Notes on a Designed Minibinder for a DNA Polymerase III Delta N-Terminal Domain

The target is the DNA polymerase III delta N-terminal domain-containing protein from Candidatus Daviesbacteria.

Target sequence: MKVLLLHGPAQISSRSKLLNLKKDFESSGIVTFPTGSNLPDILGAISTPSLLSNNQLIILENPPEDLVFNSSLFPDHLPKGELRSSLILWFDHEVSTKKPILEEVKKNKGQILFFPAEKEASIFPFLDLLASRDKKAFVEISRLQKTHEKFSDLQYLMTMIFYLLRTLLITPANAAPFVRQKLDKQRKNFSQDELKNLYKFVLVTDFKIKSGLLDLKQAEFLLINKFAR

Starting binder sequence: MRSIIEELIEYFSDDEELVLAFLRNKDNQRRIARRIERLRAKGKSHEEIFMVLLTMIYIGITAYYFPPDSGSEDDFKELYRILEED

Predicted complex (target, then binder):
Amino acid sequence: MKVLLLHGPAQISSRSKLLNLKKDFESSGIVTFPTGSNLPDILGAISTPSLLSNNQLIILENPPEDLVFNSSLFPDHLPKGELRSSLILWFDHEVSTKKPILEEVKKNKGQILFFPAEKEASIFPFLDLLASRDKKAFVEISRLQKTHEKFSDLQYLMTMIFYLLRTLLITPANAAPFVRQKLDKQRKNFSQDELKNLYKFVLVTDFKIKSGLLDLKQAEFLLINKFAR
Amino acid sequence: MRSIIEELIEYFSDDEELVLAFLRNKDNQRRIARRIERLRAKGKSHEEIFMVLLTMIYIGITAYYFPPDSGSEDDFKELYRILEED
């Protein structure tokens, strides 16, 4: 069984990595144990790999940091190229180097990926270009995608575009004065009816994506063009 | 015949965990149930109800992608008021 541990303060990045990894597996082969799951159920699942599938993914969210794997789960003799079960341990925080789970992953030849706090990768310059109705949004999203995998996550992109439209329709109640001023300026680029129509267009686009009718580049093209003048 | 909740989960397909995370909160389950009842009482179609529930999901999953500044219940109610005036 391949073992991967994802941890660190950058939850958006670690979560995007997890979601991308899930795409290599059929949904019927994915079992997720959320935070607070019953420990015996977790241990039962990782100790008894499916005999009917060589391509199963088990995901543990915030499992005990002293979890011990049964050594019989990781046979040394499986040939290369066979599909096999994978185990992902996802934490919403940085796991201390003193915690036993890190050594347990290493003992099983697993990988540990740390996601440090992100300081320079922001979707917000792209969203600001959309709100300015500026075709430079094409350039900005392409720039972000060259170095940051999370900006190629279509679900993340859709979520943030819906967020933009929500803040243009309704100023957040707790917005700082400078945020209110920025939103007030950005709203001048749209009528209220345009914003409602954009919201409906983004919903229709989301439906097309989920139905397999649009890929990432097609969706970006349609969305940015609908915003741009 | 599948329930509208099962349709929402299937709709997200590979990203169904976003919907499941939202639904783990029993307050969210109650809000969805009440919203479905209100919309059916107003005679809204299945498709119309589905699109309203998608909006609820997208507000809720902002916290999953961007935890510190997720949308609030008040933002959700105000957004629906504006969109329903269509």

All structures and outcomes here are computed, not measured: each reported effect rests on how a structure prediction model scored the interface.

1. In round 1, the binder bearing Y64W and F66W was predicted to underperform the template, here the starting design, by a wide margin. Tyr64, near the end of binder helix 4, had hydrogen-bonded to and packed against target Arg15. Phe66, in the loop that follows, had packed on target Ile12 and Phe124. With both tryptophans in place, the model could not settle on a reliable placement. The bulkier side chains may not have fitted, but the pair was never separated, so neither substitution can be blamed alone. The starting design remained the template.

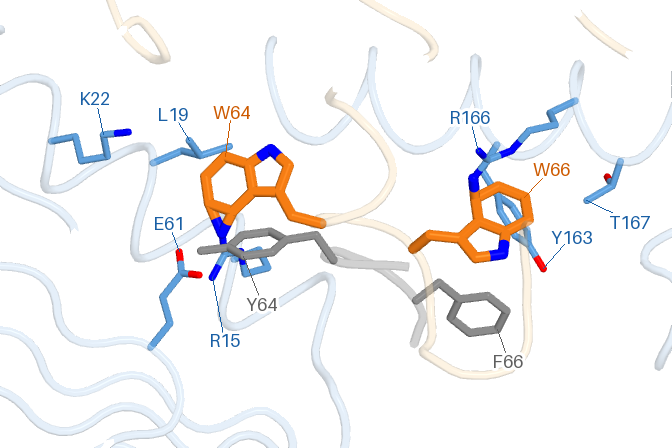
Close-up of Y64W and F66W, with the old side chains in gray, the new ones in orange and target residues, including Arg15 and Tyr163, in blue. Here and below, any dashes link polar atoms that lie close in one sampled model; some don't hold up in repeat predictions, and the text doesn't count them.

2. In round 2, the F12Q variant looked like a much worse binder than the template in the predictions. Phe12 sits in binder helix 1, where its ring had packed on target Gln155 and Lys210. The glutamine variant gave no dependable pose, so its new contacts cannot be read. A likely reason is that glutamine is polar and lacks the aromatic ring. The template was unchanged.

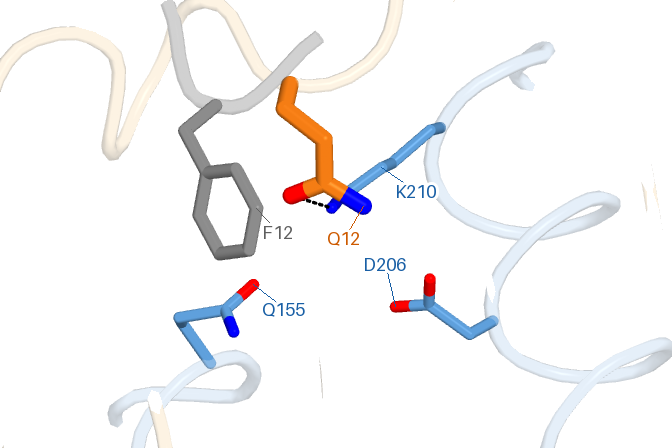
Close-up of F12Q beside target residues Gln155, Asp206 and Lys210.

3. In round 3, F12L was introduced into the same template and was predicted to be a severe setback for binding. Leucine kept the greasy character of Phe12 but not its flat ring, which had rested on target Gln155 and Lys210. Again the model found no trustworthy arrangement. The inference is that hydrophobicity without aromaticity was not enough here. The starting design was kept.

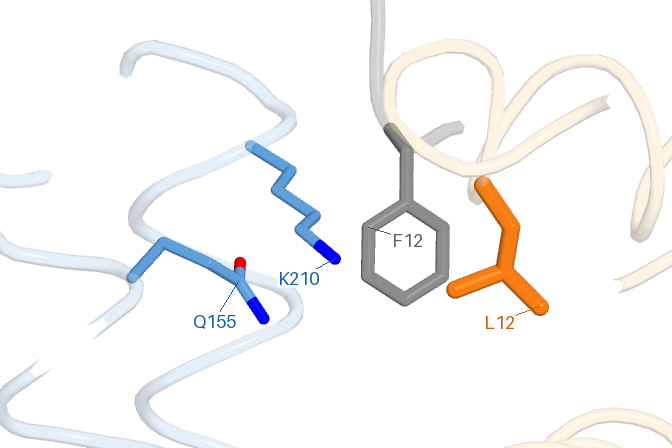
Close-up of F12L beside target residues Gln155 and Lys210.

4. In round 4, scoring F12Y suggested far poorer binding to the target. This substitution retained the ring that had packed on target Gln155 and Lys210 and added a hydroxyl group. The pose was once more too uncertain to interpret. Perhaps the added polar group was unwelcome, which would fit a position that favors a ring with no polar group. The template still did not change.

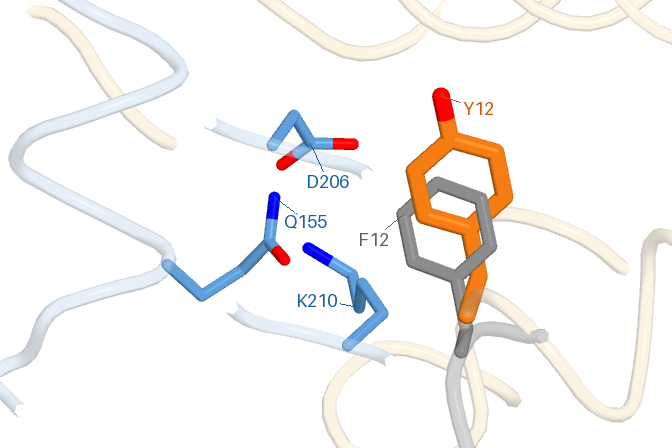
Close-up of F12Y, laid onto the earlier design's pose, with target residues Gln155, Asp206 and Lys210.

5. In round 5, the binder bearing P68S was predicted to outperform the template. Pro68, in the loop between binder helices 4 and 5, had made no lasting contact with the target. Ser68 hydrogen-bonded to target Thr35, Asn62 and Asp92. The probable benefit is a small polar side chain placed among polar target residues. Contacts also shifted elsewhere: binder Glu17 gained a salt bridge with target Lys23, while Asp15 and Leu18 lost their packing on Gln155. P68S was carried forward into the new template.

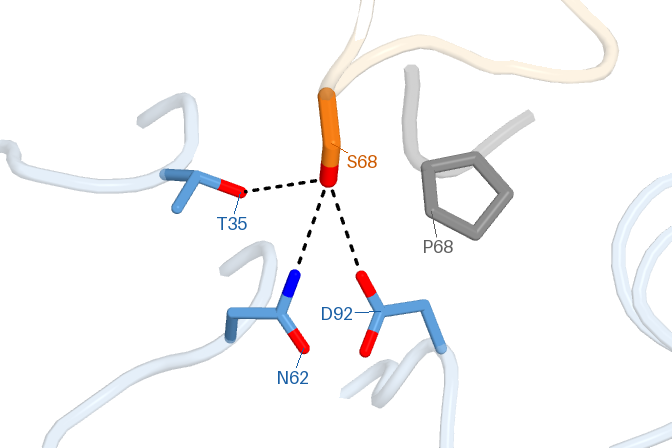
Close-up of P68S, with the old binder laid onto the new pose, beside target residues Thr35, Asn62 and Asp92.

6. In round 6, the E16P variant looked neither better nor worse than the template in the predictions. Glu16, at the start of binder helix 2, had packed on target Gln155; Pro16 made no stable contact. Binder Glu17 also lost its salt bridge with target Lys23, while binder Leu54 gained packing on target Leu203. The small net effect suggests that the Glu16 side chain was contributing little. The template kept Glu16.

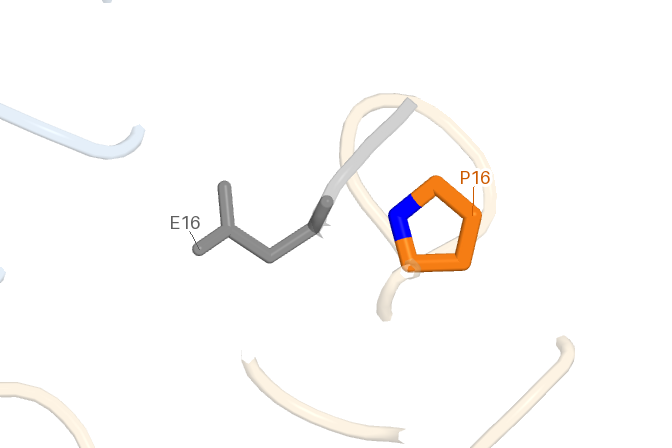
Close-up of E16P, with the old binder laid onto the new pose and no target residue close enough to be drawn.

7. In round 7, T55G was introduced into the P68S template and was predicted to be an improvement for binding. Thr55, in binder helix 4, had packed on target Tyr199. Gly55 has no side chain to do so, but its backbone hydrogen-bonded to that same tyrosine. Removing the side chain may have allowed the closer approach. Binder Leu54 gained packing on target Leu203, although Phe12 lost its contacts with Gln155 and Lys210. The template now carried both P68S and T55G.

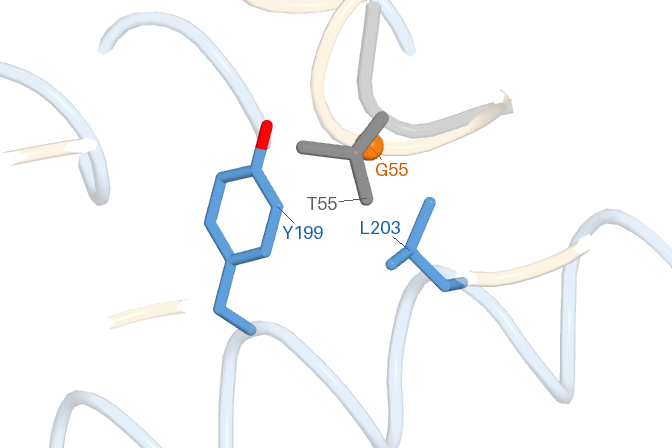
Close-up of T55G beside target residues Tyr199 and Leu203.

8. In round 8, scoring Y64I and L79F together suggested poorer binding to the target. In the template, the Tyr64 side chain hydrogen-bonded to the backbone of target Arg15 and Leu19 and packed on both residues. Ile64 kept only a hydrogen bond from its own backbone to Arg15. In binder helix 5, Phe79 still packed on target Arg166 and Leu169, but exchanged Ile170 for Tyr199. Isoleucine's inability to replace the tyrosine's polar contacts is a plausible cause, though the pair leaves the blame unassigned. The template stood.

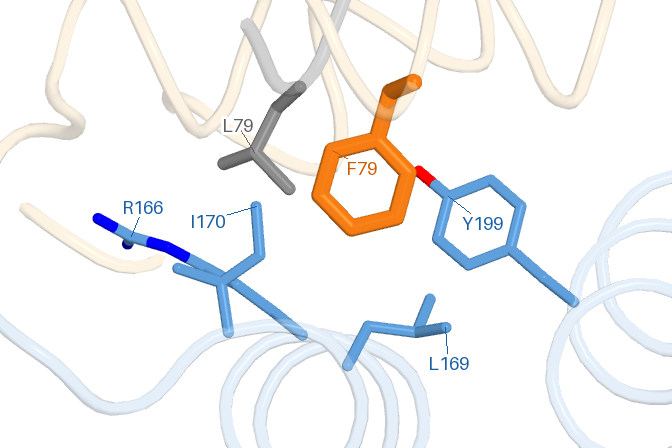
Close-up of L79F beside target residues Arg166, Leu169, Ile170 and Tyr199.

9. In round 9, the binder bearing V52L was predicted to perform like the template. Position 52, in binder helix 4, had no lasting target contact with either side chain. Other contacts moved: binder Pro67 and Gly71 gained backbone hydrogen bonds to target Asn174, while Tyr11 lost its packing on Asp206 and Asp15 its hydrogen bond to Gln155. A swap between two hydrophobic residues away from the target would be expected to matter little. Val52 was retained.

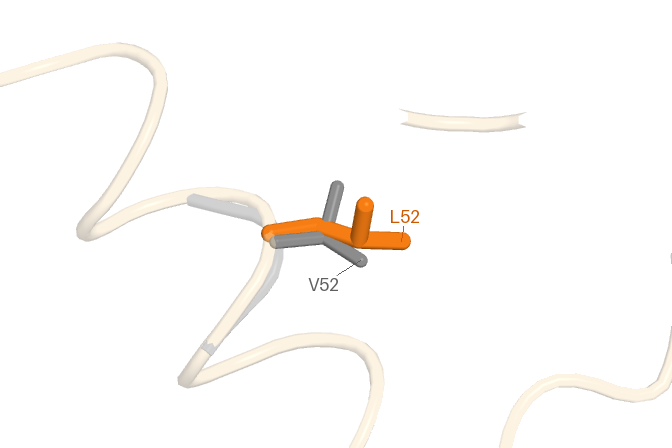
Close-up of V52L, with no target residue close enough to be drawn.

10. In round 10, the variant carrying L54D and E78A looked like a far worse binder than the template in the predictions. Asp54, in binder helix 4, still packed on target Leu203, but its negative charge now lay close to that of target Asp206. In helix 5, Ala78 made only slight contact with target Ile170, on which Glu78 had packed. Charge repulsion at position 54 is a reasonable suspect, but the two substitutions were tested only together. Neither was carried forward.

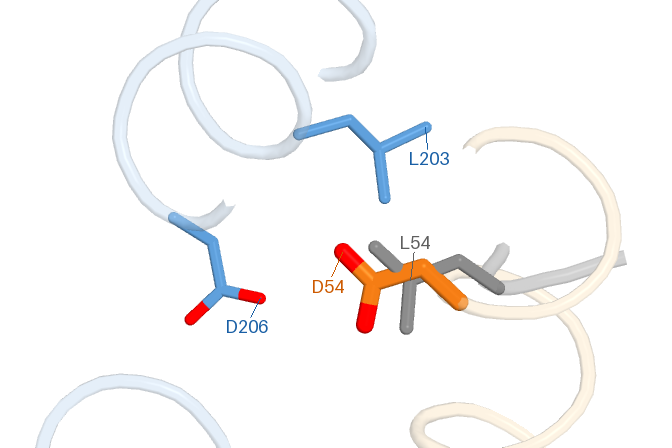
Close-up of L54D beside target residues Leu203 and Asp206.

11. In round 11, D15T was introduced into the template and was predicted to be a neutral change for binding. Asp15, in the loop between binder helices 1 and 2, had hydrogen-bonded to target Gln155; Thr15 packed on it instead. One contact may simply have made up for the other. The template kept Asp15.

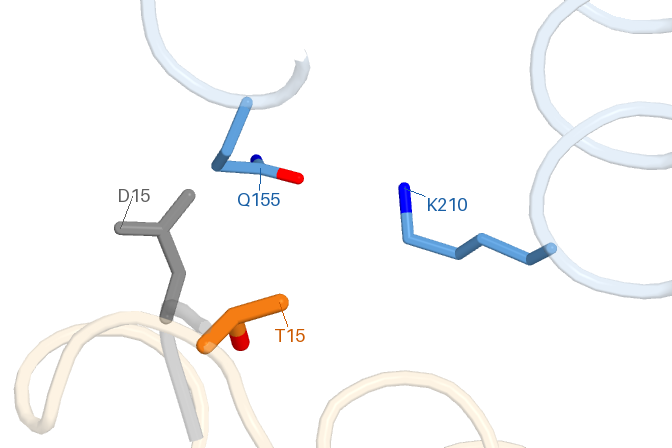
Close-up of D15T, with the old binder laid onto the new pose, beside target residues Gln155 and Lys210.

12. In round 12, scoring E17K and F50Y together suggested far poorer binding to the target. Glu17, in binder helix 2, had formed a salt bridge with target Lys23; Lys17 placed a second positive charge near it. In helix 4, Tyr50 still packed on target Phe207, as Phe50 had. Binder Tyr11 also lost its contacts with target Asp206. The charge reversal offers a ready explanation, but the contribution of F50Y remains unknown. The template was unchanged.

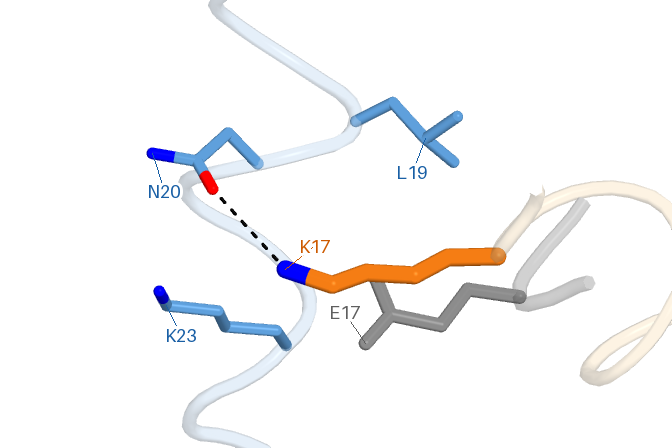
Close-up of E17K beside target residues Leu19, Asn20 and Lys23.

13. In round 13, the binder bearing I61V was predicted to underperform the template. Ile61, in binder helix 4, had only grazed target Gln155 and Thr159, and the shorter valine touched Thr159 alone. The lost bulk may have mattered, but so slight a local change does not fully explain the result. Elsewhere, Asp15 lost its hydrogen bond to Gln155 while Phe12 regained packing there. Ile61 stayed.

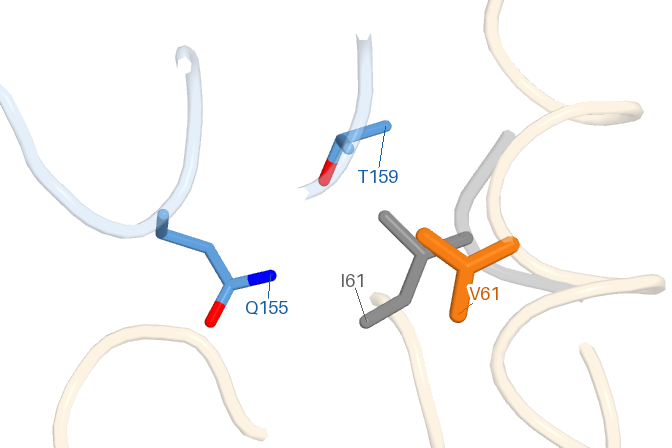
Close-up of I61V beside target residues Gln155 and Thr159.

14. In round 14, the variant carrying E17Q and Y58N looked like a worse binder than the template in the predictions. Gln17 still packed on target Lys23 but could not keep the salt bridge. In helix 4, Tyr58 had hydrogen-bonded to target Gln155, Asp206 and Lys210 and packed on Phe162 and Asp206; Asn58 kept only the packing on Phe162. The smaller side chain probably could not span the same group of residues. Because both positions changed, their shares cannot be separated. The template kept Glu17 and Tyr58.

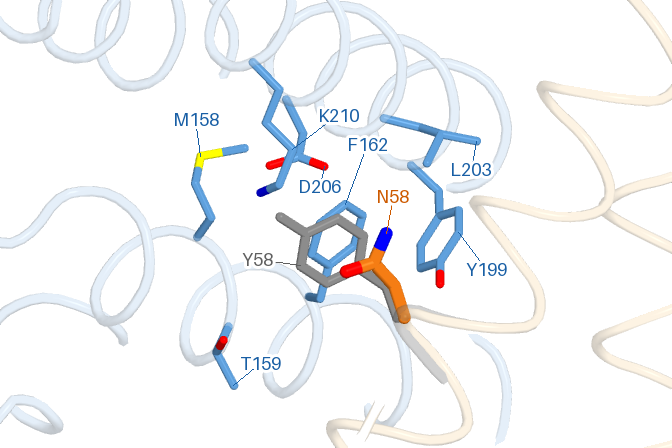
Close-up of Y58N beside target residues including Phe162, Asp206 and Lys210.

15. In round 15, E78K was introduced into the template and was predicted to be a neutral change for binding. Despite the reversal of charge, Lys78 packed on target Ile170 in helix 5's footprint much as Glu78 had. This suggests that the contact depended little on the sign of the charge. The template retained Glu78.

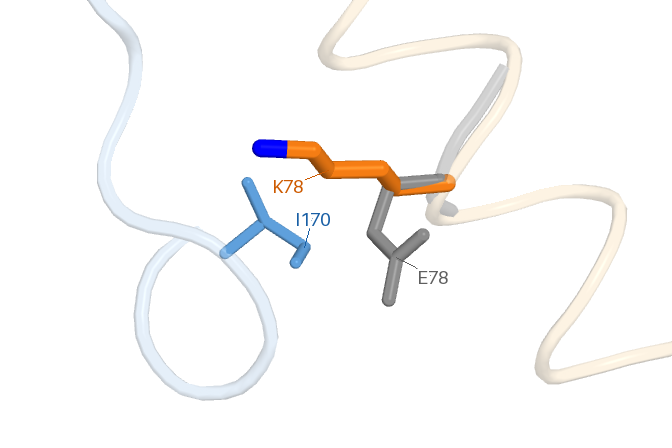
Close-up of E78K beside target residue Ile170.

16. In round 16, scoring M51V and Y58V together suggested far poorer binding to the target. Both positions lie in binder helix 4. Val51 kept packing on target Leu203 and Phe207 but lost Val204. Val58 kept Phe162 but lost every hydrogen bond made by Tyr58, as well as its packing on Asp206. A valine cannot supply those polar contacts, a likely part of the cost, though M51V may also have contributed. The template did not change.

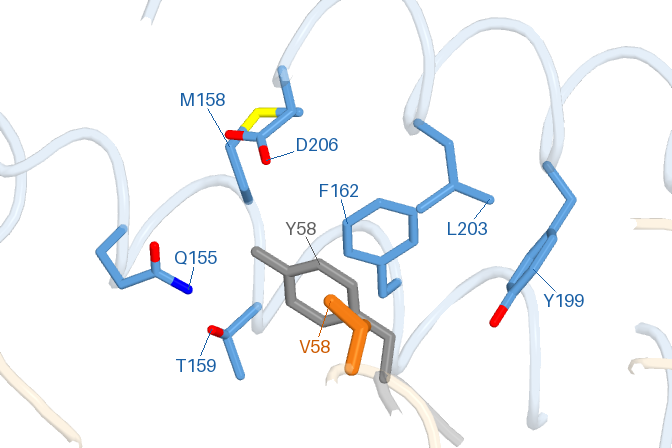
Close-up of Y58V beside target residues including Gln155, Phe162 and Asp206.

17. In round 17, the binder bearing I59T was predicted to underperform the template. Ile59, in binder helix 4, had lightly touched target Arg166 and Tyr199; Thr59 packed on Arg166 but no longer met Tyr199. Greater polarity may have been unfavorable, yet the contacts alone do not settle the matter, since binder Tyr58 gained packing on Gln155 and Thr159. Ile59 was retained.

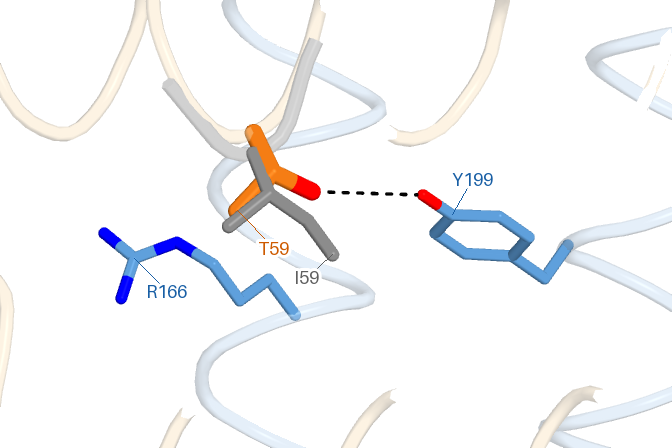
Close-up of I59T beside target residues Arg166 and Tyr199.

18. In round 18, the variant carrying A21E and E85S looked like a better binder than the template in the predictions. Ala21, in binder helix 2, had made no steady contact; Glu21 packed on target Leu19 and Lys22 and formed a salt bridge with Lys22. Near the binder's end, Ser85 replaced Glu85's salt bridge with target Lys196 with hydrogen bonds to that residue from both side chain and backbone. The new opposite-charge pairing at position 21 is an attractive explanation, but the substitutions were not tested apart. Both were carried forward.

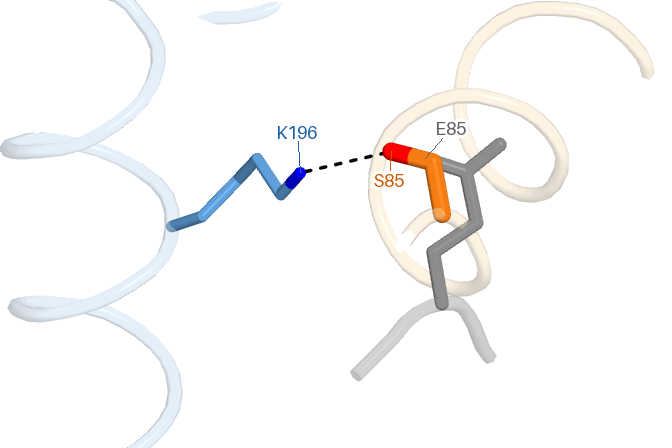
Close-up of E85S beside target residue Lys196.

The best design overall was this last one, which combines T55G, P68S, A21E and E85S. It was predicted to be far better than the starting design, with a confidently modelled interface.

Final binder sequence: MRSIIEELIEYFSDDEELVLEFLRNKDNQRRIARRIERLRAKGKSHEEIFMVLLGMIYIGITAYYFPSDSGSEDDFKELYRILESD

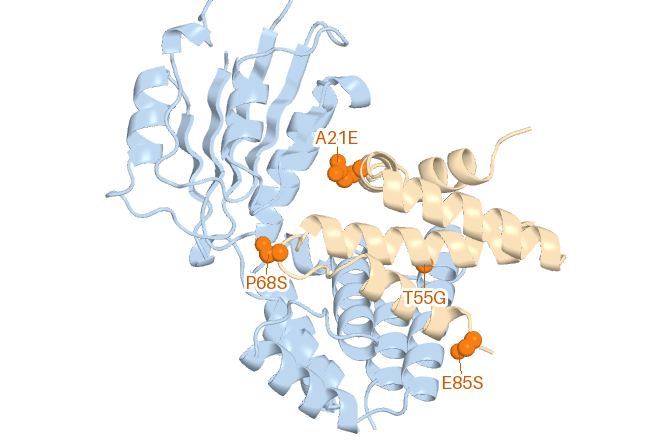
The whole final complex, with the target in pale blue, the binder in pale orange and the side chains that differ from the start shown as orange spheres.

What does this target want from a binder? The predictions favor an aromatic anchor at binder position 12, facing target Gln155: glutamine, leucine and tyrosine all fared far worse than phenylalanine. They also favor keeping Tyr58, which joins hydrogen bonding to target Gln155, Asp206 and Lys210 with packing on Phe162. Both replacements there scored worse, though each came with another substitution. Tyr64 and Phe66 likewise appear worth keeping near target Arg15, Ile12 and Phe124, with the same caution about paired changes.

Along helix 4, hydrophobic side chains at positions 51 and 54 suit target Leu203, and isoleucine was preferred to the alternatives tried at 59 and 61. Glycine at 55 was favored over threonine beside target Tyr199, and a small polar serine at 68 over proline near target Asn62 and Asp92. Negative charge at 17 and 21 matches target Lys22 and Lys23, while serine at 85 can serve Lys196; the evidence for 17, 21 and 85 comes from combined changes.

The predictions advise against adding positive charge near Lys23 or negative charge near Asp206, although those warnings also rest on pairs. Positions 15, 16, 52 and 78 tolerated the single substitutions tried, so they offer more freedom. The broader lesson is to protect the anchors, match charge where the target offers it, and look for improvements at positions whose side chains are doing little.